A binder for this site has to satisfy positive and negative charges close together, while also covering the nonpolar side chains on nearby strands. The target is a glyoxalase/fosfomycin resistance/dioxygenase domain-containing protein from Pseudomonadota, and the binder is an antibody Fv.

Target sequence: MMTLPDELHHVGVAVPLAIPVLISTDIARASETYASKGFSVVNAAHNYLILRRRTVELHMSSVTHIPEPHCVSAYIRVSDVDDWHAAFKNGRAKRLSTVEDKPWGMREFHFIDDDGNLLNIGQMLPSHIAFDA

Starting design: VH: EVQLVQSGAEVKKPGESLKISCKGSGYFFIRYDIGWVRQMPGKGLEWMGIILPFDSDTRYSPSFQGQVTISADKSITTAYLQWSSLKASDTAMYYCARLTPLYNFPYWGQGTLVTVSS VL: DIVMTQTPLSSPVTLGQPASISCRSSQSLQEGNEYADLSWLQQRPGQPPRLLIYDADNRYSGVPDRFSGSGAGTDFTLKISRVEAEDVGVYYCMQTSKEPFTFGGGTKVEIK

All structures and effects here are computed, not measured by experiment. Binder residues are marked heavy or light and numbered sequentially along each chain. Each variant is compared with the parent, the best design so far.

The target's loops present basic R92, K94 and R95 and acidic E68 and D114. A helix adds R29, and the strands supply H110, I112, L118 and N120.

Claim: the variant with L to E at heavy position 52 and the parent are predicted to bind about equally. True or false?

Result: False; the variant is predicted to bind worse. Heavy L52 rests against target R95 and I112, whereas the variant cannot be placed reliably. Glutamate might seem a natural partner for R95, but it probably suits nonpolar I112 poorly.

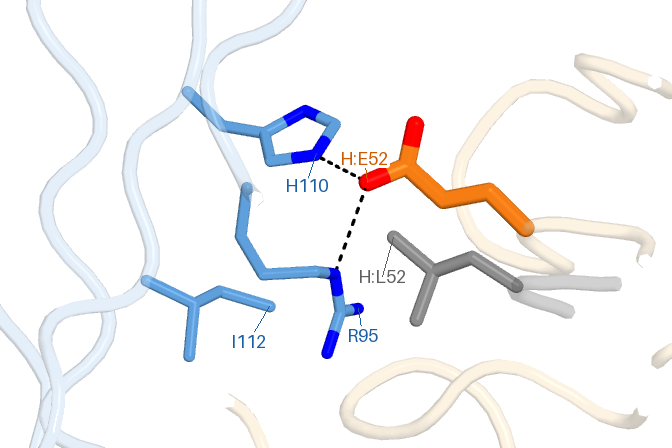
L to E at heavy position 52, with the old side chain gray, the new one orange, and target R95, H110 and I112 blue. Dashes in these pictures mark polar contacts in a single prediction; the text goes by what most predictions agree on, which may be fewer bonds.

How is the computed favourability of binding affected by G to Y at heavy position 26 with L to E at heavy position 102?

Result: It goes down. Heavy G26 only grazes target E68 and P69, while heavy L102 lies against target R29 and D114. Glutamate could be repelled by D114, but the variant's placement is uncertain and neither mutation is tested alone.

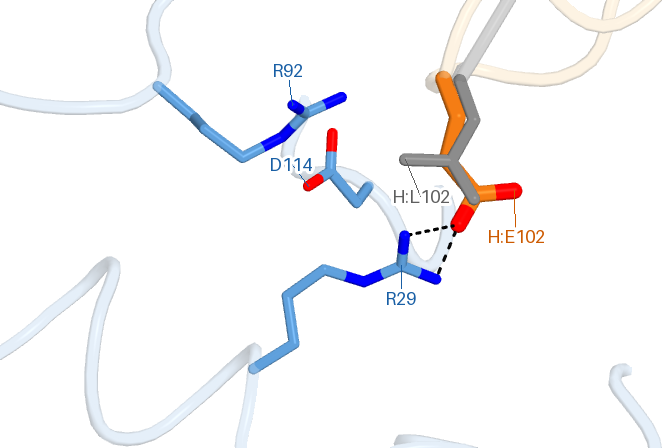
L to E at heavy position 102, with target R29, R92 and D114.

Does Y to K at heavy position 107 strengthen the binder's predicted hold on the target?

Result: No, predicted binding gets weaker. Heavy Y107 only brushes target E68, and no dependable structure shows lysine pairing with that acid. So slight a contact does not explain the loss.

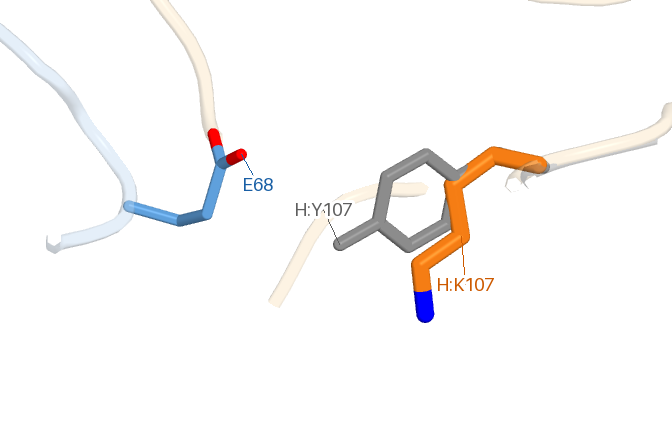
Y to K at heavy position 107, overlaid on the parent's pose beside target E68.

Would you expect D to E at heavy position 33 with L to R at heavy position 102 to help the binder engage?

Result: No, the pair is expected to hinder engagement. In the parent, heavy D33 forms a salt bridge with target R95, and heavy L102 meets target R29 and D114. The variant has no clear binding arrangement. A longer acid may fit the bridge badly, though either mutation could contribute.

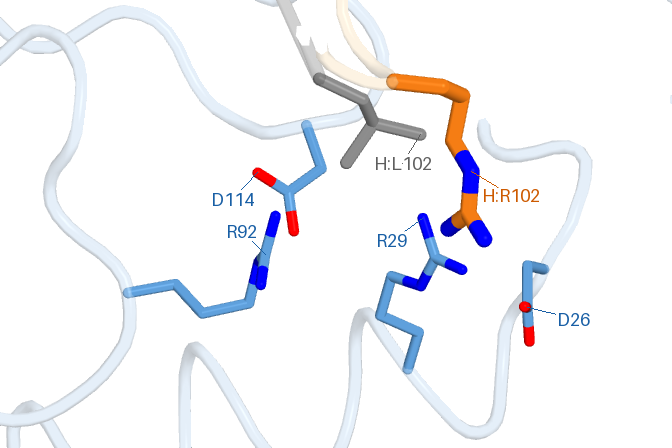
L to R at heavy position 102, overlaid on the parent's pose with target D26, R29, R92 and D114.

Claim: Y to F at heavy position 103 leaves predicted binding about the same. True or false?

Result: False; the variant is predicted to bind better and becomes the parent. Heavy Y103 leans on target K94 and hydrogen-bonds to its backbone. Phenylalanine gives up that bond but lies against both K94 and R95. These basic residues have long hydrocarbon stems, and covering them may be worth more than the hydroxyl.

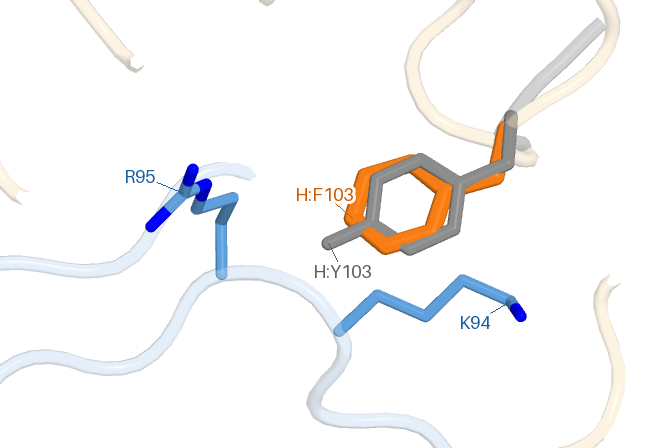
Y to F at heavy position 103, with target K94 and R95.

What happens to the computed favourability of binding with D to W at heavy position 33 and N to G at light position 33?

Result: It falls sharply. Tryptophan is bulky and cannot replace the salt bridge from heavy D33 to target R95, while light N33 has only a marginal contact with target R92 to lose. The heavy mutation is thus the likelier cause, but it is not isolated, and the variant yields no trustworthy complex.

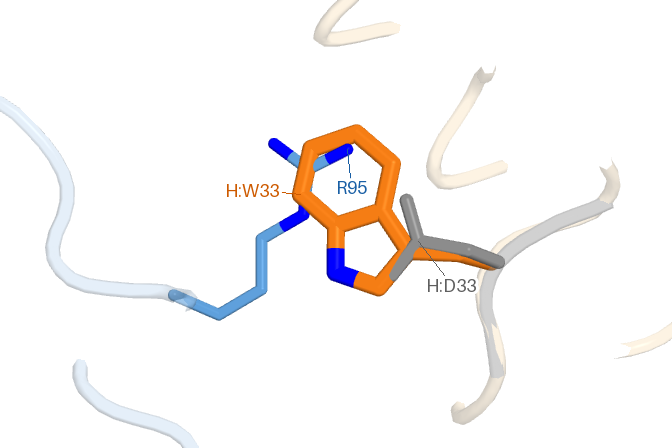
D to W at heavy position 33, overlaid on the parent's pose beside target R95.

Does R to Y at heavy position 98 tighten the modelled grip on the target?

Result: No, modelled binding gets much weaker. Heavy R98 makes a salt bridge with target E68, which neutral tyrosine cannot do. The variant finds no convincing position on the target, suggesting that this charge pair is an anchor.

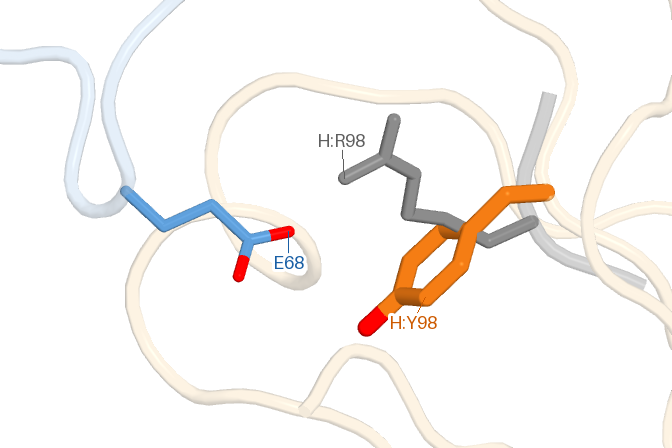
R to Y at heavy position 98, with target E68.

Would you expect Y to R at heavy position 32 to help engagement?

Result: Yes, it is predicted to help greatly, and the mutation is carried forward. Heavy Y32 skims target E68 and H70; arginine also reaches I66 and G116, all lightly. Elsewhere, heavy P101 gains contact with target D115, and heavy R31 loses hydrogen bonds to the backbone of target H70 and C71. Positive charge near E68 may help, but the contacts do not account for so large a gain.

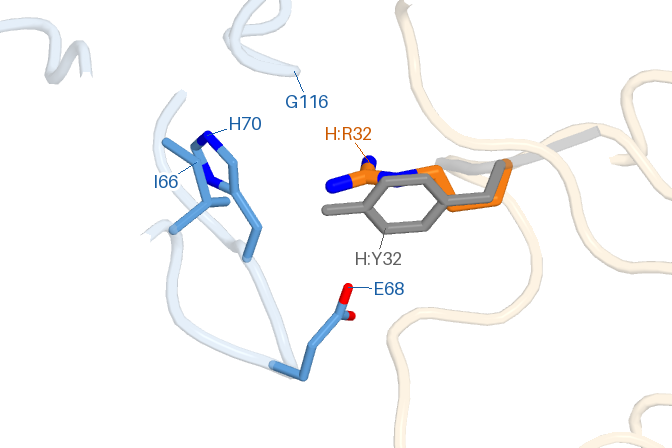
Y to R at heavy position 32, with target I66, E68, H70 and G116.

Claim: the variant with R to D at heavy position 59 roughly matches the parent in predicted binding. True or false?

Result: False; it is predicted to bind far worse. Heavy R59 sits near the like charge of target R95, so reversal looks attractive, yet aspartate makes no lasting target contact. Heavy D55 also loses a hydrogen bond to target H110, although heavy R31 regains its backbone partners. Aspartate may be too short, or may unsettle an already acidic loop.

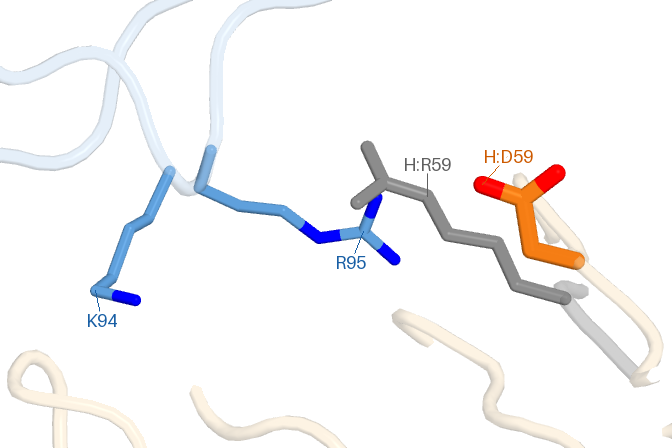
R to D at heavy position 59, with target K94 and R95.

How does F to V at heavy position 54 affect the computed favourability of binding?

Result: It goes down. Heavy F54 covers target H110 and L118, while valine scarcely reaches H110. A hydrogen bond regained between heavy R31 and the backbone of target C71 apparently cannot make up for the missing ring.

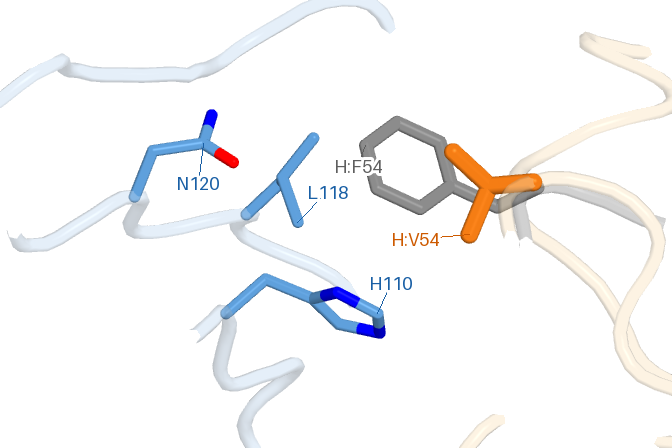
F to V at heavy position 54, with target H110, L118 and N120.

Do R to H at heavy position 32 and P to Y at heavy position 101 together strengthen the predicted hold?

Result: No, predicted binding weakens. Heavy Y101 keeps proline's contacts with target D114, D115 and G116 and adds H70 and I112, while heavy H32 merely brushes target E68. Heavy Y27 and F28 now engage E68, but heavy V2 leaves it and heavy R98 loses its salt bridge. That bridge may outweigh the added contacts, though the mutations' effects cannot be separated.

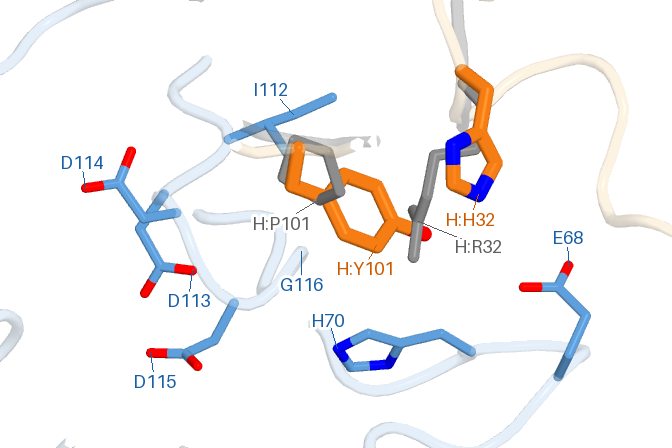
R to H at heavy position 32 and P to Y at heavy position 101, with target residues including E68, H70, I112 and D114.

Would you expect F to Y at heavy position 54 with L to R at heavy position 102 to aid engagement?

Result: Yes, the pair is predicted to help, and both mutations enter the parent. Heavy Y54 stays against target H110 and L118 and adds a hydrogen bond to N120. Heavy R102 keeps contact with target R29 and D114 and forms a salt bridge with the latter, despite the nearby positive charges of R29 and R92. Heavy P101 lets go of target D115.

Either new bond could underlie the gain. The same arginine lost ground earlier alongside heavy E33, which casts suspicion on that glutamate, although the parent also differed.

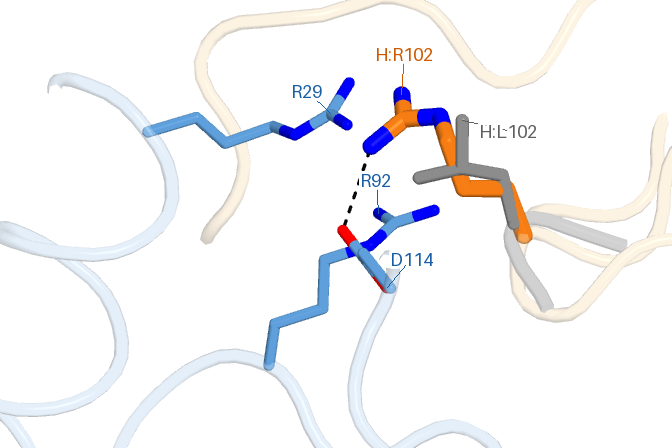
L to R at heavy position 102, with target R29, R92 and D114.

Claim: L to F at heavy position 52 with D to R at heavy position 57 makes little difference to predicted binding. True or false?

Result: False; predicted binding is far worse. Heavy F52 keeps target I112 but trades R95 for H110. Heavy D57 holds target R95 through a salt bridge and a backbone hydrogen bond, whereas arginine only grazes target L96. Both positions thus release R95, a plausible reason for the loss.

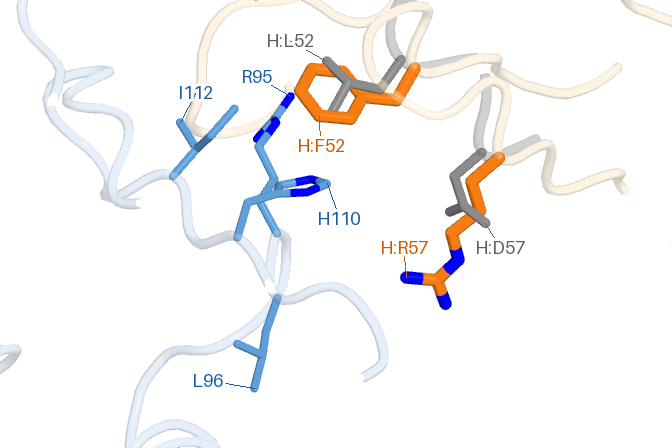
L to F at heavy position 52 and D to R at heavy position 57, with target R95, L96, H110 and I112.

How does the computed favourability of binding respond to G to F at heavy position 26 with T to V at light position 96?

Result: It drops steeply. Light V96 preserves threonine's backbone hydrogen bond to target K94. Heavy F26 finds no stable partner, and contacts disappear between heavy V2 and target E68, heavy F28 and target C71, and heavy R102 and target R29. Glycine may permit a loop shape that rings disturb, consistent with the earlier tyrosine variant, but position 26 is never changed alone.

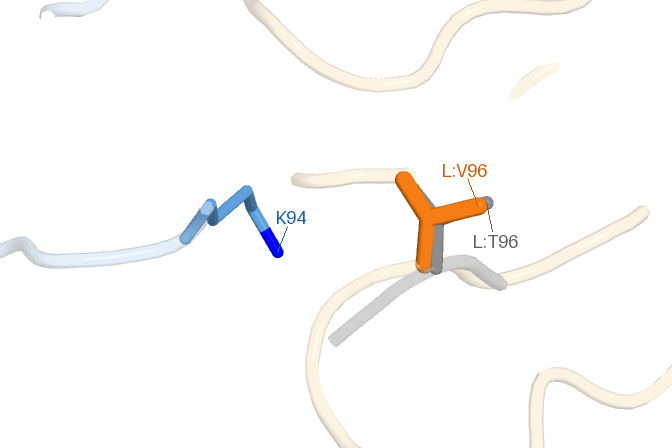
T to V at light position 96, with target K94.

Does D to E at light position 37 strengthen the modelled hold on the target?

Result: No, modelled binding stays roughly where it was, and the parent is kept. Either acid forms salt bridges with target R92 and K94, whose flexible side chains presumably accommodate the extra length.

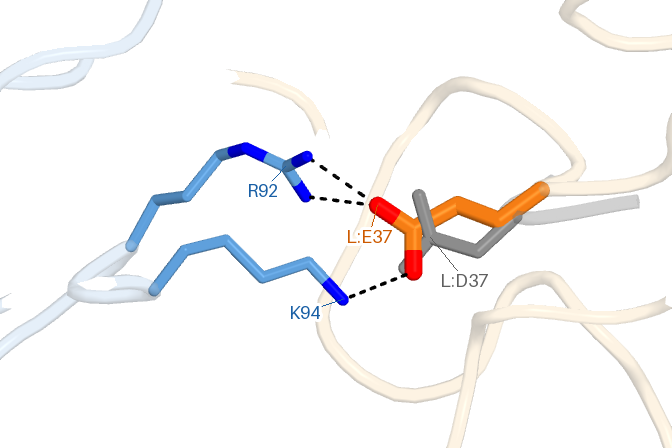
D to E at light position 37, with target R92 and K94.

The best design overall carries Y to R at position 32, F to Y at position 54, L to R at position 102 and Y to F at position 103, all in the heavy chain. It is predicted to bind far better than the start, with a confidently modelled interface.

Final design: VH: EVQLVQSGAEVKKPGESLKISCKGSGYFFIRRDIGWVRQMPGKGLEWMGIILPYDSDTRYSPSFQGQVTISADKSITTAYLQWSSLKASDTAMYYCARLTPRFNFPYWGQGTLVTVSS VL: DIVMTQTPLSSPVTLGQPASISCRSSQSLQEGNEYADLSWLQQRPGQPPRLLIYDADNRYSGVPDRFSGSGAGTDFTLKISRVEAEDVGVYYCMQTSKEPFTFGGGTKVEIK

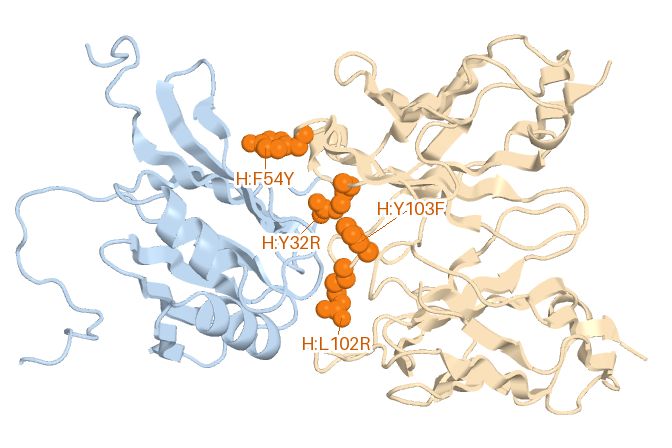
The final complex, with the target pale blue, the binder pale orange and side chains that differ from the start as orange spheres.

The predictions favour a binder that answers each charged patch locally. Acids at heavy 33 and 57 meet target R95, either acid at light 37 meets target R92 and K94, and arginine at heavy 98 meets target E68. Arginine is also strongly preferred over tyrosine at heavy 32 and aspartate at heavy 59, for less evident reasons.

Between the charges, they favour leucine at heavy 52 against target I112, phenylalanine at heavy 103 along target K94 and R95, and an aromatic ring at heavy 54 over target H110 and L118. Tyrosine there and arginine at heavy 102, facing target D114, are supported as a pair.

They argue against giving up the salt bridges to target E68 or R95, putting an acid at heavy 52 or 59, shrinking heavy 54 and, more tentatively, replacing heavy G26 with a bulky ring.